Mutating a minibinder against a DUF4440 domain-containing protein

The target was a DUF4440 domain-containing protein from Bacteroidota.

Target sequence: MNKFLATPLTALVFGLARQLAVAQQPDTLKDRQALALLVTNYENAWNRHDAQGLAAQYHPDATWVNWFGAYSKGRPDIQAHYATVHGTYFKTSHYYTRSVEDLTFVKPDVAIMHVRTGLSGDTRYPNQTFEFRRTLVLTKRNGTWGILAGQNAKLNDGIK

Starting binder sequence: DADADAVAEGLFNQVRSSPGMKDAPADELEPRLEDFISIHMGFEPFGFTDEEVDAVRAAARRLIEERRRRE

Predicted starting complex, target first:
């Protein structure tokens, strides 16, 4: 006579599992688009020499290691570094995306991405083009994706 | 759908942030927005389907049409 116990318990378990699966789905159009946009926004902000636009890709508490190993903590420090270098030896530089090598959702709100990029027009090395791989750890907070931590590695010609 | 509308609006705003594009007429914005969609949604590891791209393009056309009507 107790139909209610079997049905609600089974439905509750399946309902909870379905909710957890939906809440942990990392590849919505908006999430994938926001992550792709970070790639293009970085390139566009660089080529505008826009330190604020570059820093906007980062969370307020983000950390960054540049290709010389310099370490920046927090978005204000990251922005100040970009302002310095884009006011000096990157002032007329050109930065471009070669490819996005991979995107991995570690959790629904945590992703790792590797981006190949290039740079020309560094006034310290006017006839050189440099190649890089960016490792980006990205998190979604309050509906907004941003870089939490990352490193830019310069690639050496002839050595993988 | 609402996701495609939000994506198209974000891309439209990015195109308008380019030098000289903020106040550009719809006829100048449209080809740049179409090009930006193609480049931006063409990165293979993000896995955008043809259906998703078509939905974003349709939403982008609506944004351009709305701007053209206000001109």
């Amino acid at each position: 006579m107790n139909k209610f116990l079997a049905t609600p318990l089974t439905a509750l378990v399946f309902g909870l599992a379905r909710q957890l699966a939906v809440a942990q789905q990392p590849d919505t159009l908006k999430d994938r688009q926001a992550l792709a946009l970070l790639v293009t926004n970085y390139e566009n902000a660089w080529n505008r020499h826009d330190a604020q636009g570059l820093a906007a890709q980062y969370h307020p508490d983000a950390t960054w290691v540049n290709w010389f190993g310099a370490y920046s903590k927090g978005r204000p420090d990251i922005q100040a570094h970009y302002a310095t270098v884009h006011g000096t030896y990157f002032k007329t530089s050109h930065y471009y995306t070669r490819s996005v090598e991979d995107l991995t959702f570690v959790k629904p709100d945590v992703a790792i991405m590797h981006v190949r990029t290039g740079l020309s027009g560094d006034t310290r090395y006017p006839n050189q083009t440099f190649e890089f791989r960016r490792t980006l750890v990205l998190t979604k907070r309050n509906g907004t994706w941003g870089i939490l931590a990352g490193q830019n590695a310069k690639l050496n010609d002839g050595i993988k | 759908d609402a996701d495609a509308d939000a994506v198209a609006e974000g891309l439209f705003n990015q195109v308008r942030s380019s030098p000289g594009m903020k106040d550009a007429p719809a006829d100048e914005l449209e080809p740049r927005l179409e090009d930006f969609i193609s480049i931006h949604m063409g990165f293979e590891p993000f896995g955008f389907t043809d259906e998703e791209v078509d939905a974003v393009r349709a939403a982008a056309r609506r944004l351009i049409e709305e701007r053209r009507r206000r001109e």

All structures and outcomes below were computed predictions, not laboratory measurements.

1. F48T lowered predicted affinity relative to the starting design, which remained the reference. In the binder's loop between helices 2 and 3, F48 had rested against target L29, R32 and Q33. With threonine there, the binder could not be placed reliably, probably because a short, polar side chain could not cover the same surface.

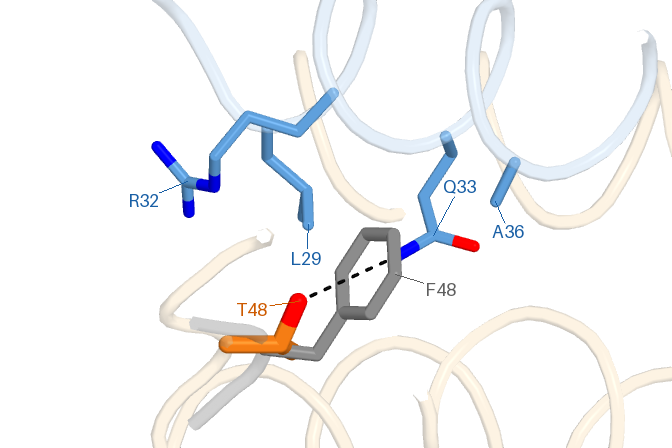
F48T beside target L29, R32, Q33 and A36, with the old side chain gray, the new one orange and target residues blue. Each close-up shows one of several predicted models, with close polar atoms joined by dashes; the text goes by what most predictions agree on, which may be fewer bonds.

2. F46V was predicted to be damaging. Binder loop residue F46 had nestled among target R32, L35, A36, V100, L103 and M113, its backbone hydrogen-bonded to R32. The variant's position on the target was uncertain. Valine is hydrophobic too, but was presumably too small for this largely nonpolar pocket.

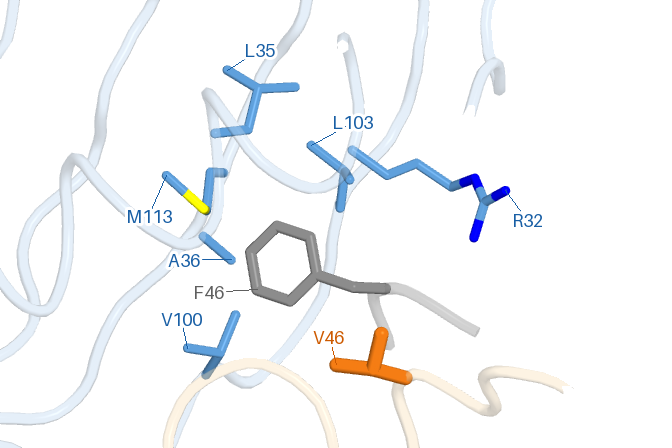
F46V overlaid on the reference pose, with target R32, L35, A36, V100, L103 and M113.

3. With D3K+Q14R, predicted affinity decreased. In binder helix 1, D3 had lain against target L29 and K30, while Q14 only grazed target L37 and N41. No dependable binding arrangement emerged. A lysine near target K30 may have caused charge repulsion, although the effects of the two mutations could not be separated.

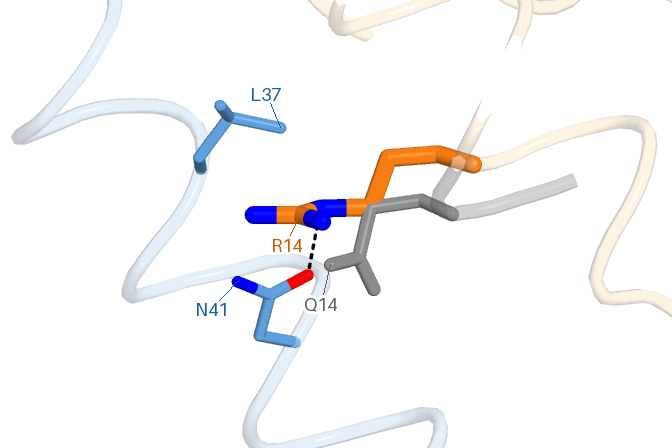
Q14R near target L37 and N41.

4. H40V greatly increased predicted affinity, and this design became the reference. The histidine, in binder helix 2, had contacted only target T40, forming a hydrogen bond with it. Valine gave up that bond but fitted against target A36, L37 and T40. A compact nonpolar group apparently suited this face of the target helix better than a polar ring.

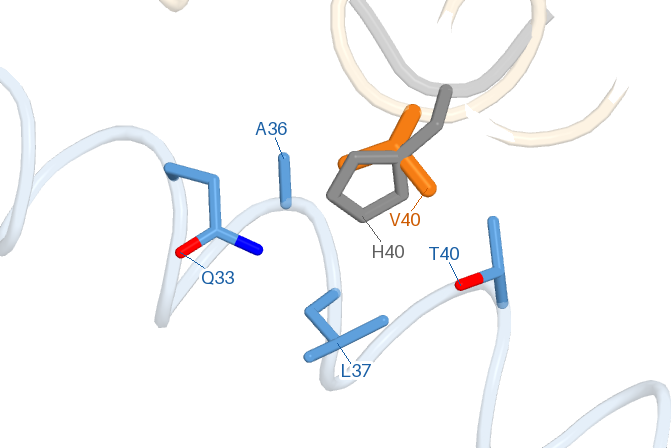
H40V with target Q33, A36, L37 and T40.

5. Predicted affinity was much lower with F48E. The binder's ring had covered target L29, R32, Q33 and A36, and the glutamate variant had no well-defined placement. Pairing an acid with target R32 might seem attractive, but binder E52 had filled that role in the starting design, and the lost nonpolar surface probably mattered more.

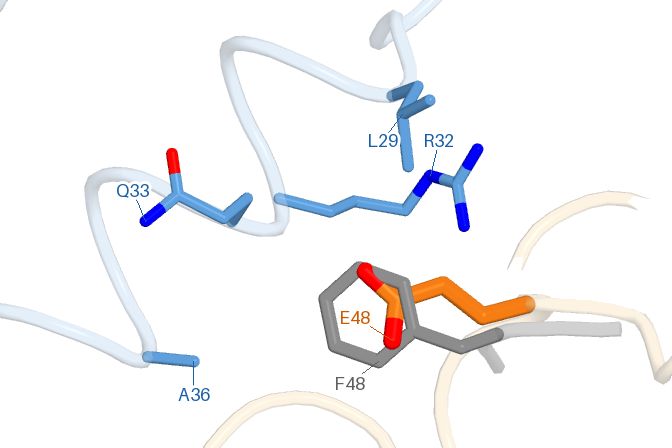
F48E superimposed on the reference pose, with target L29, R32, Q33 and A36.

6. F43M+F46H was predicted to be severely damaging. Binder F43 had touched target V39, T97 and V100, while F46 occupied the neighbouring pocket. With both loop residues replaced, the modelled complex became unreliable. Putting a polar histidine among hydrophobic side chains was a plausible cause, though removing the F43 ring may also have contributed.

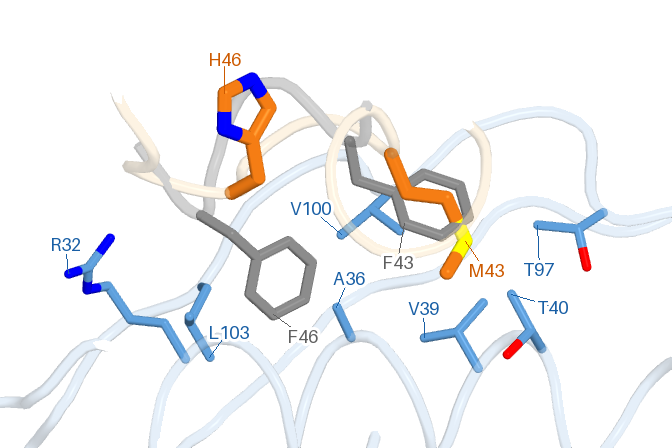
F43M+F46H overlaid on the reference pose, with target R32, A36, V39, T40, T97, V100 and L103.

7. V7N+F36M caused a large decrease in predicted affinity. In binder helix 1, V7 had spanned target L29, K30 and Q33, whereas asparagine reached only Q33, hydrogen-bonding to it. In helix 2, F36 had met target L37 and T40, but methionine found no consistent partner. Binder D3 also lost its packing and salt bridge with target K30. The new hydrogen bond seemingly could not repay these losses.

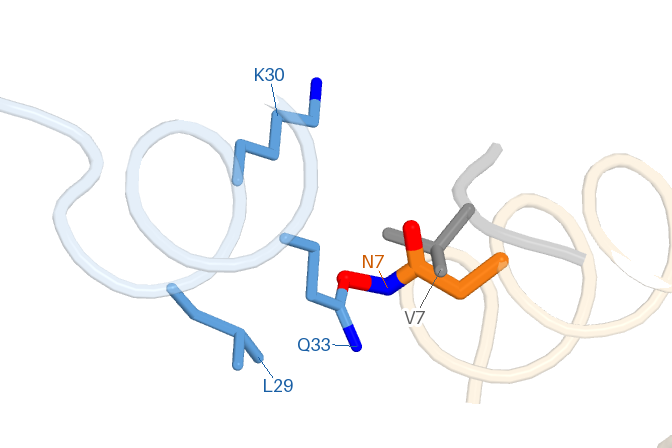
V7N beside target L29, K30 and Q33.

8. D3E+P45V was predicted to be advantageous, and both mutations were kept. Binder E3 traded the aspartate's salt bridge with target K30 for hydrogen bonds to target T28 and the K30 backbone, and lay against both L29 and K30. In the binder's loop, V45 retained proline's contacts with target V100 and D102 but not E101. Glutamate's longer reach or a less constrained loop could have helped; neither was tested alone.

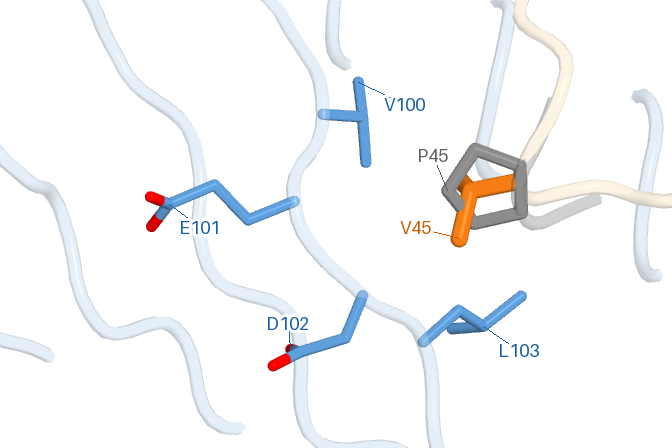
P45V with target V100, E101, D102 and L103.

9. Predicted affinity rose with F36L+I39Q, making this the new reference. In binder helix 2, F36 had leaned on target L37, whereas leucine only brushed L37 and T40. Binder I39 had hardly reached target T40, but glutamine settled against it and hydrogen-bonded to target N44. That polar match may explain the gain, although the pairing left each mutation's share unknown.

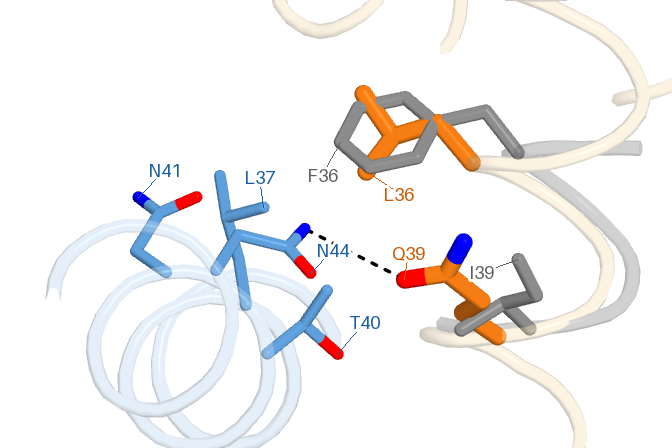
F36L+I39Q near target L37, T40, N41 and N44.

10. F48Y sharply lowered predicted affinity. The tyrosine hydrogen-bonded to target Q33 and to the backbone of R32 and Q33, but lost phenylalanine's packing against Q33 and A36. Hydrogen bonds from binder E3 to target T28 and from binder G47 to target R32 disappeared, as did binder V7's contact with target K30. Accommodating the hydroxyl probably shifted the wider interface.

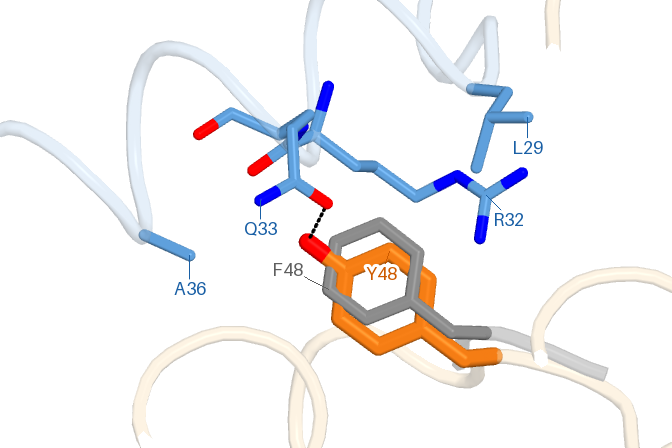
F48Y with target L29, R32, Q33 and A36.

11. M41F gave higher predicted affinity and was carried forward. The methionine, in binder helix 2, had made only glancing contact with target L29, whereas phenylalanine lay against target Q33. Although glutamine is polar, its methylene groups and flat amide can support an aromatic ring, which may have been the benefit here.

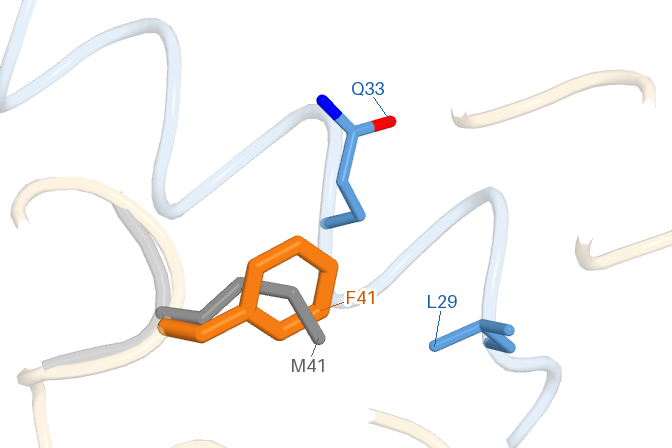
M41F beside target L29 and Q33.

12. Q14M decreased predicted affinity. In this reference, binder Q14 touched target L37 and hydrogen-bonded to target N41. Methionine preserved the L37 contact but lost the bond, suggesting that the amide contributed something that a nonpolar side chain of similar length could not.

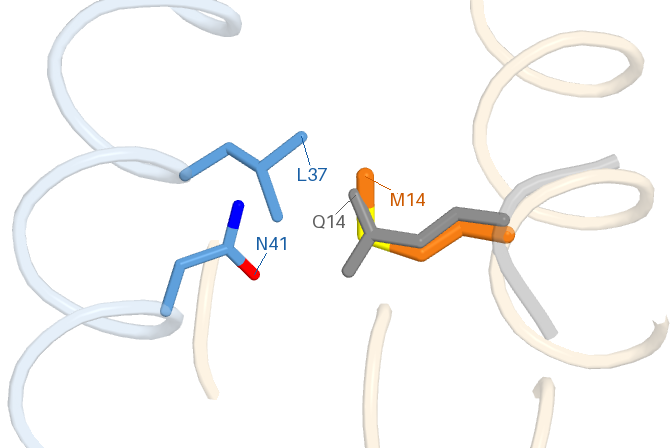
Q14M with target L37 and N41.

13. F41L was predicted to be damaging. Both the old and new binder side chains contacted target Q33, so the contact partners alone did not explain the difference. A broad, flat ring may simply have covered that glutamine better than leucine or the original methionine.

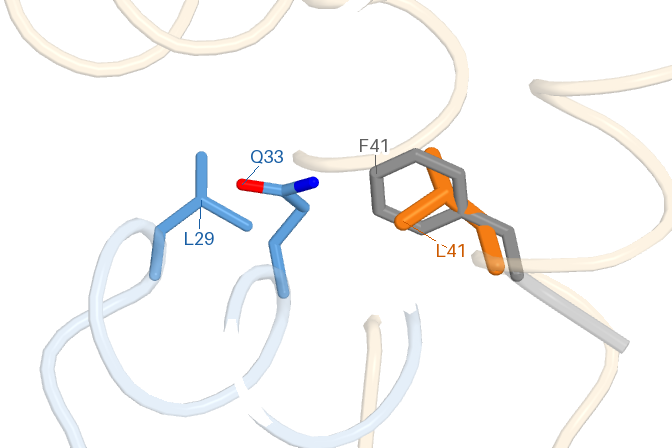
F41L near target L29 and Q33.

14. F48Y, now tried on the reference carrying F41, again gave much lower predicted affinity. Tyrosine stayed against target L29 and R32 and hydrogen-bonded to the R32 backbone, but lost Q33 and A36. Binder V40 gained contact with target Q33, while binder Q39 lost its bond to target N44. The repeat suggested that the hydroxyl fitted poorly in either background.

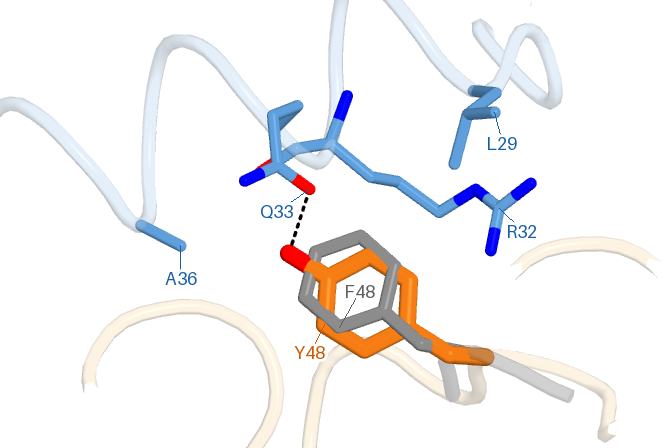
F48Y among target L29, R32, Q33 and A36.

15. Predicted affinity fell steeply with V7F+F46Q. Binder F7 kept only Q33 of valine's target partners. Binder Q46 preserved the backbone bond to target R32 but none of the pocket packing. Elsewhere, binder E3 lost a bond to the target L29 backbone and approached the like-charged target D27, and binder Q14 stopped packing against target L37. Excess bulk in helix 1 and a vacated pocket could both have been responsible.

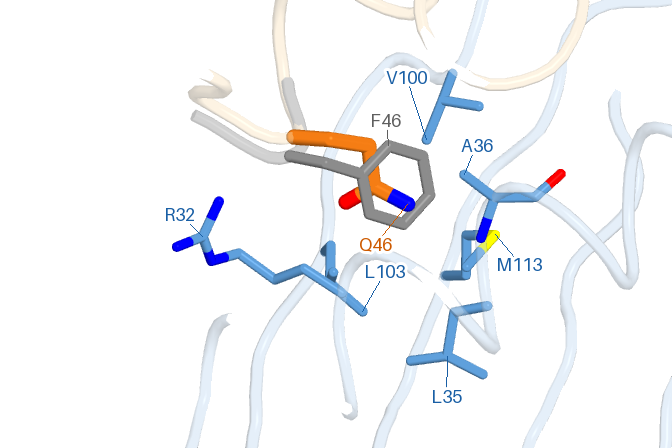
F46Q with target R32, L35, A36, V100, L103 and M113.

16. V40F was predicted to be highly damaging. Valine had sat against target A36, L37 and T40, whereas the ring exchanged T40 for Q33. Binder F41 lost its own contact with target Q33, and binder V7 lost target K30. The larger side chain probably crowded its neighbour, and, together with the original histidine, suggested that this site disfavoured rings.

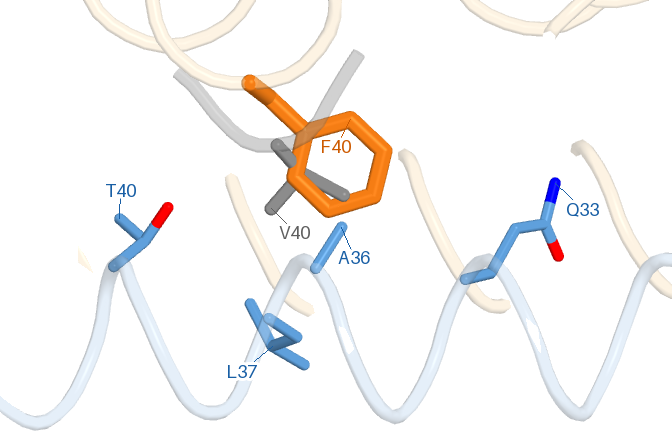
V40F beside target Q33, A36, L37 and T40.

17. A4I+F46N greatly decreased predicted affinity. In binder helix 1, A4 had only skimmed target L29, while loop residue F46 had filled the hydrophobic pocket. The variant could not be positioned with confidence. A small, polar asparagine in that pocket was the likelier cause, given the other F46 replacements, but an effect of A4I could not be excluded.

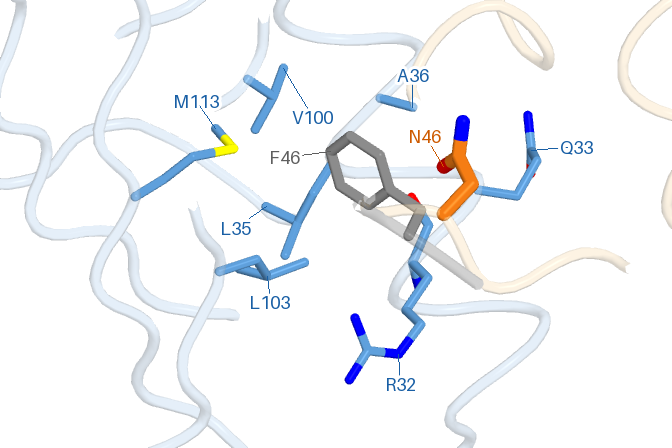
F46N with target R32, Q33, L35, A36, V100, L103 and M113.

Design 11 was the best overall. It carried D3E+F36L+I39Q+H40V+M41F+P45V, with a confidently modelled interface and much higher predicted affinity than the start.

Final binder sequence: DAEADAVAEGLFNQVRSSPGMKDAPADELEPRLEDLISQVFGFEVFGFTDEEVDAVRAAARRLIEERRRRE

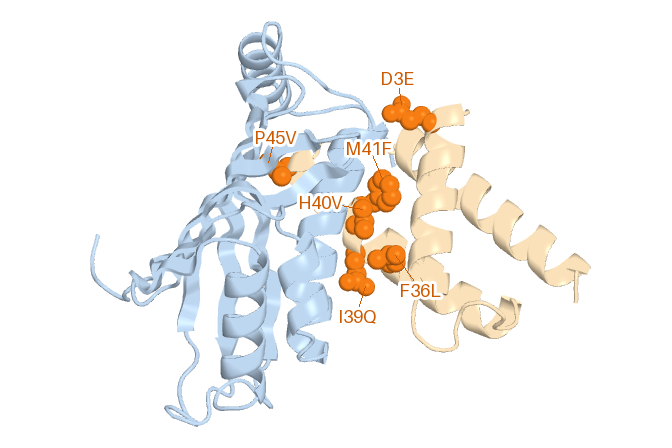
The final complex, with the target pale blue, the binder pale orange and side chains that differ from the start as orange spheres.

Against this target, the predictions favoured phenylalanine at binder positions 46 and 48, the first in the pocket lined by target L35, A36, V100, L103 and M113, the second across target L29, R32, Q33 and A36. In binder helix 2, they favoured a compact valine at 40 and an aromatic ring at 41. Binder V7 and F43 added nonpolar packing, though neither was mutated alone.

Around this core, the preferred design used polar side chains with specific partners: binder Q14 with target N41, binder Q39 with target N44, binder E3 with the target backbone at L29 and K30, and the unmutated binder E52 with target R32. Support for binder E3, L36, Q39 and V45 came only from paired mutations. The predictions argued against smaller or more polar residues at binder positions 46 and 48 (even tyrosine at 48), against bulk at 40, and against gaining hydrogen bonds at the expense of core packing.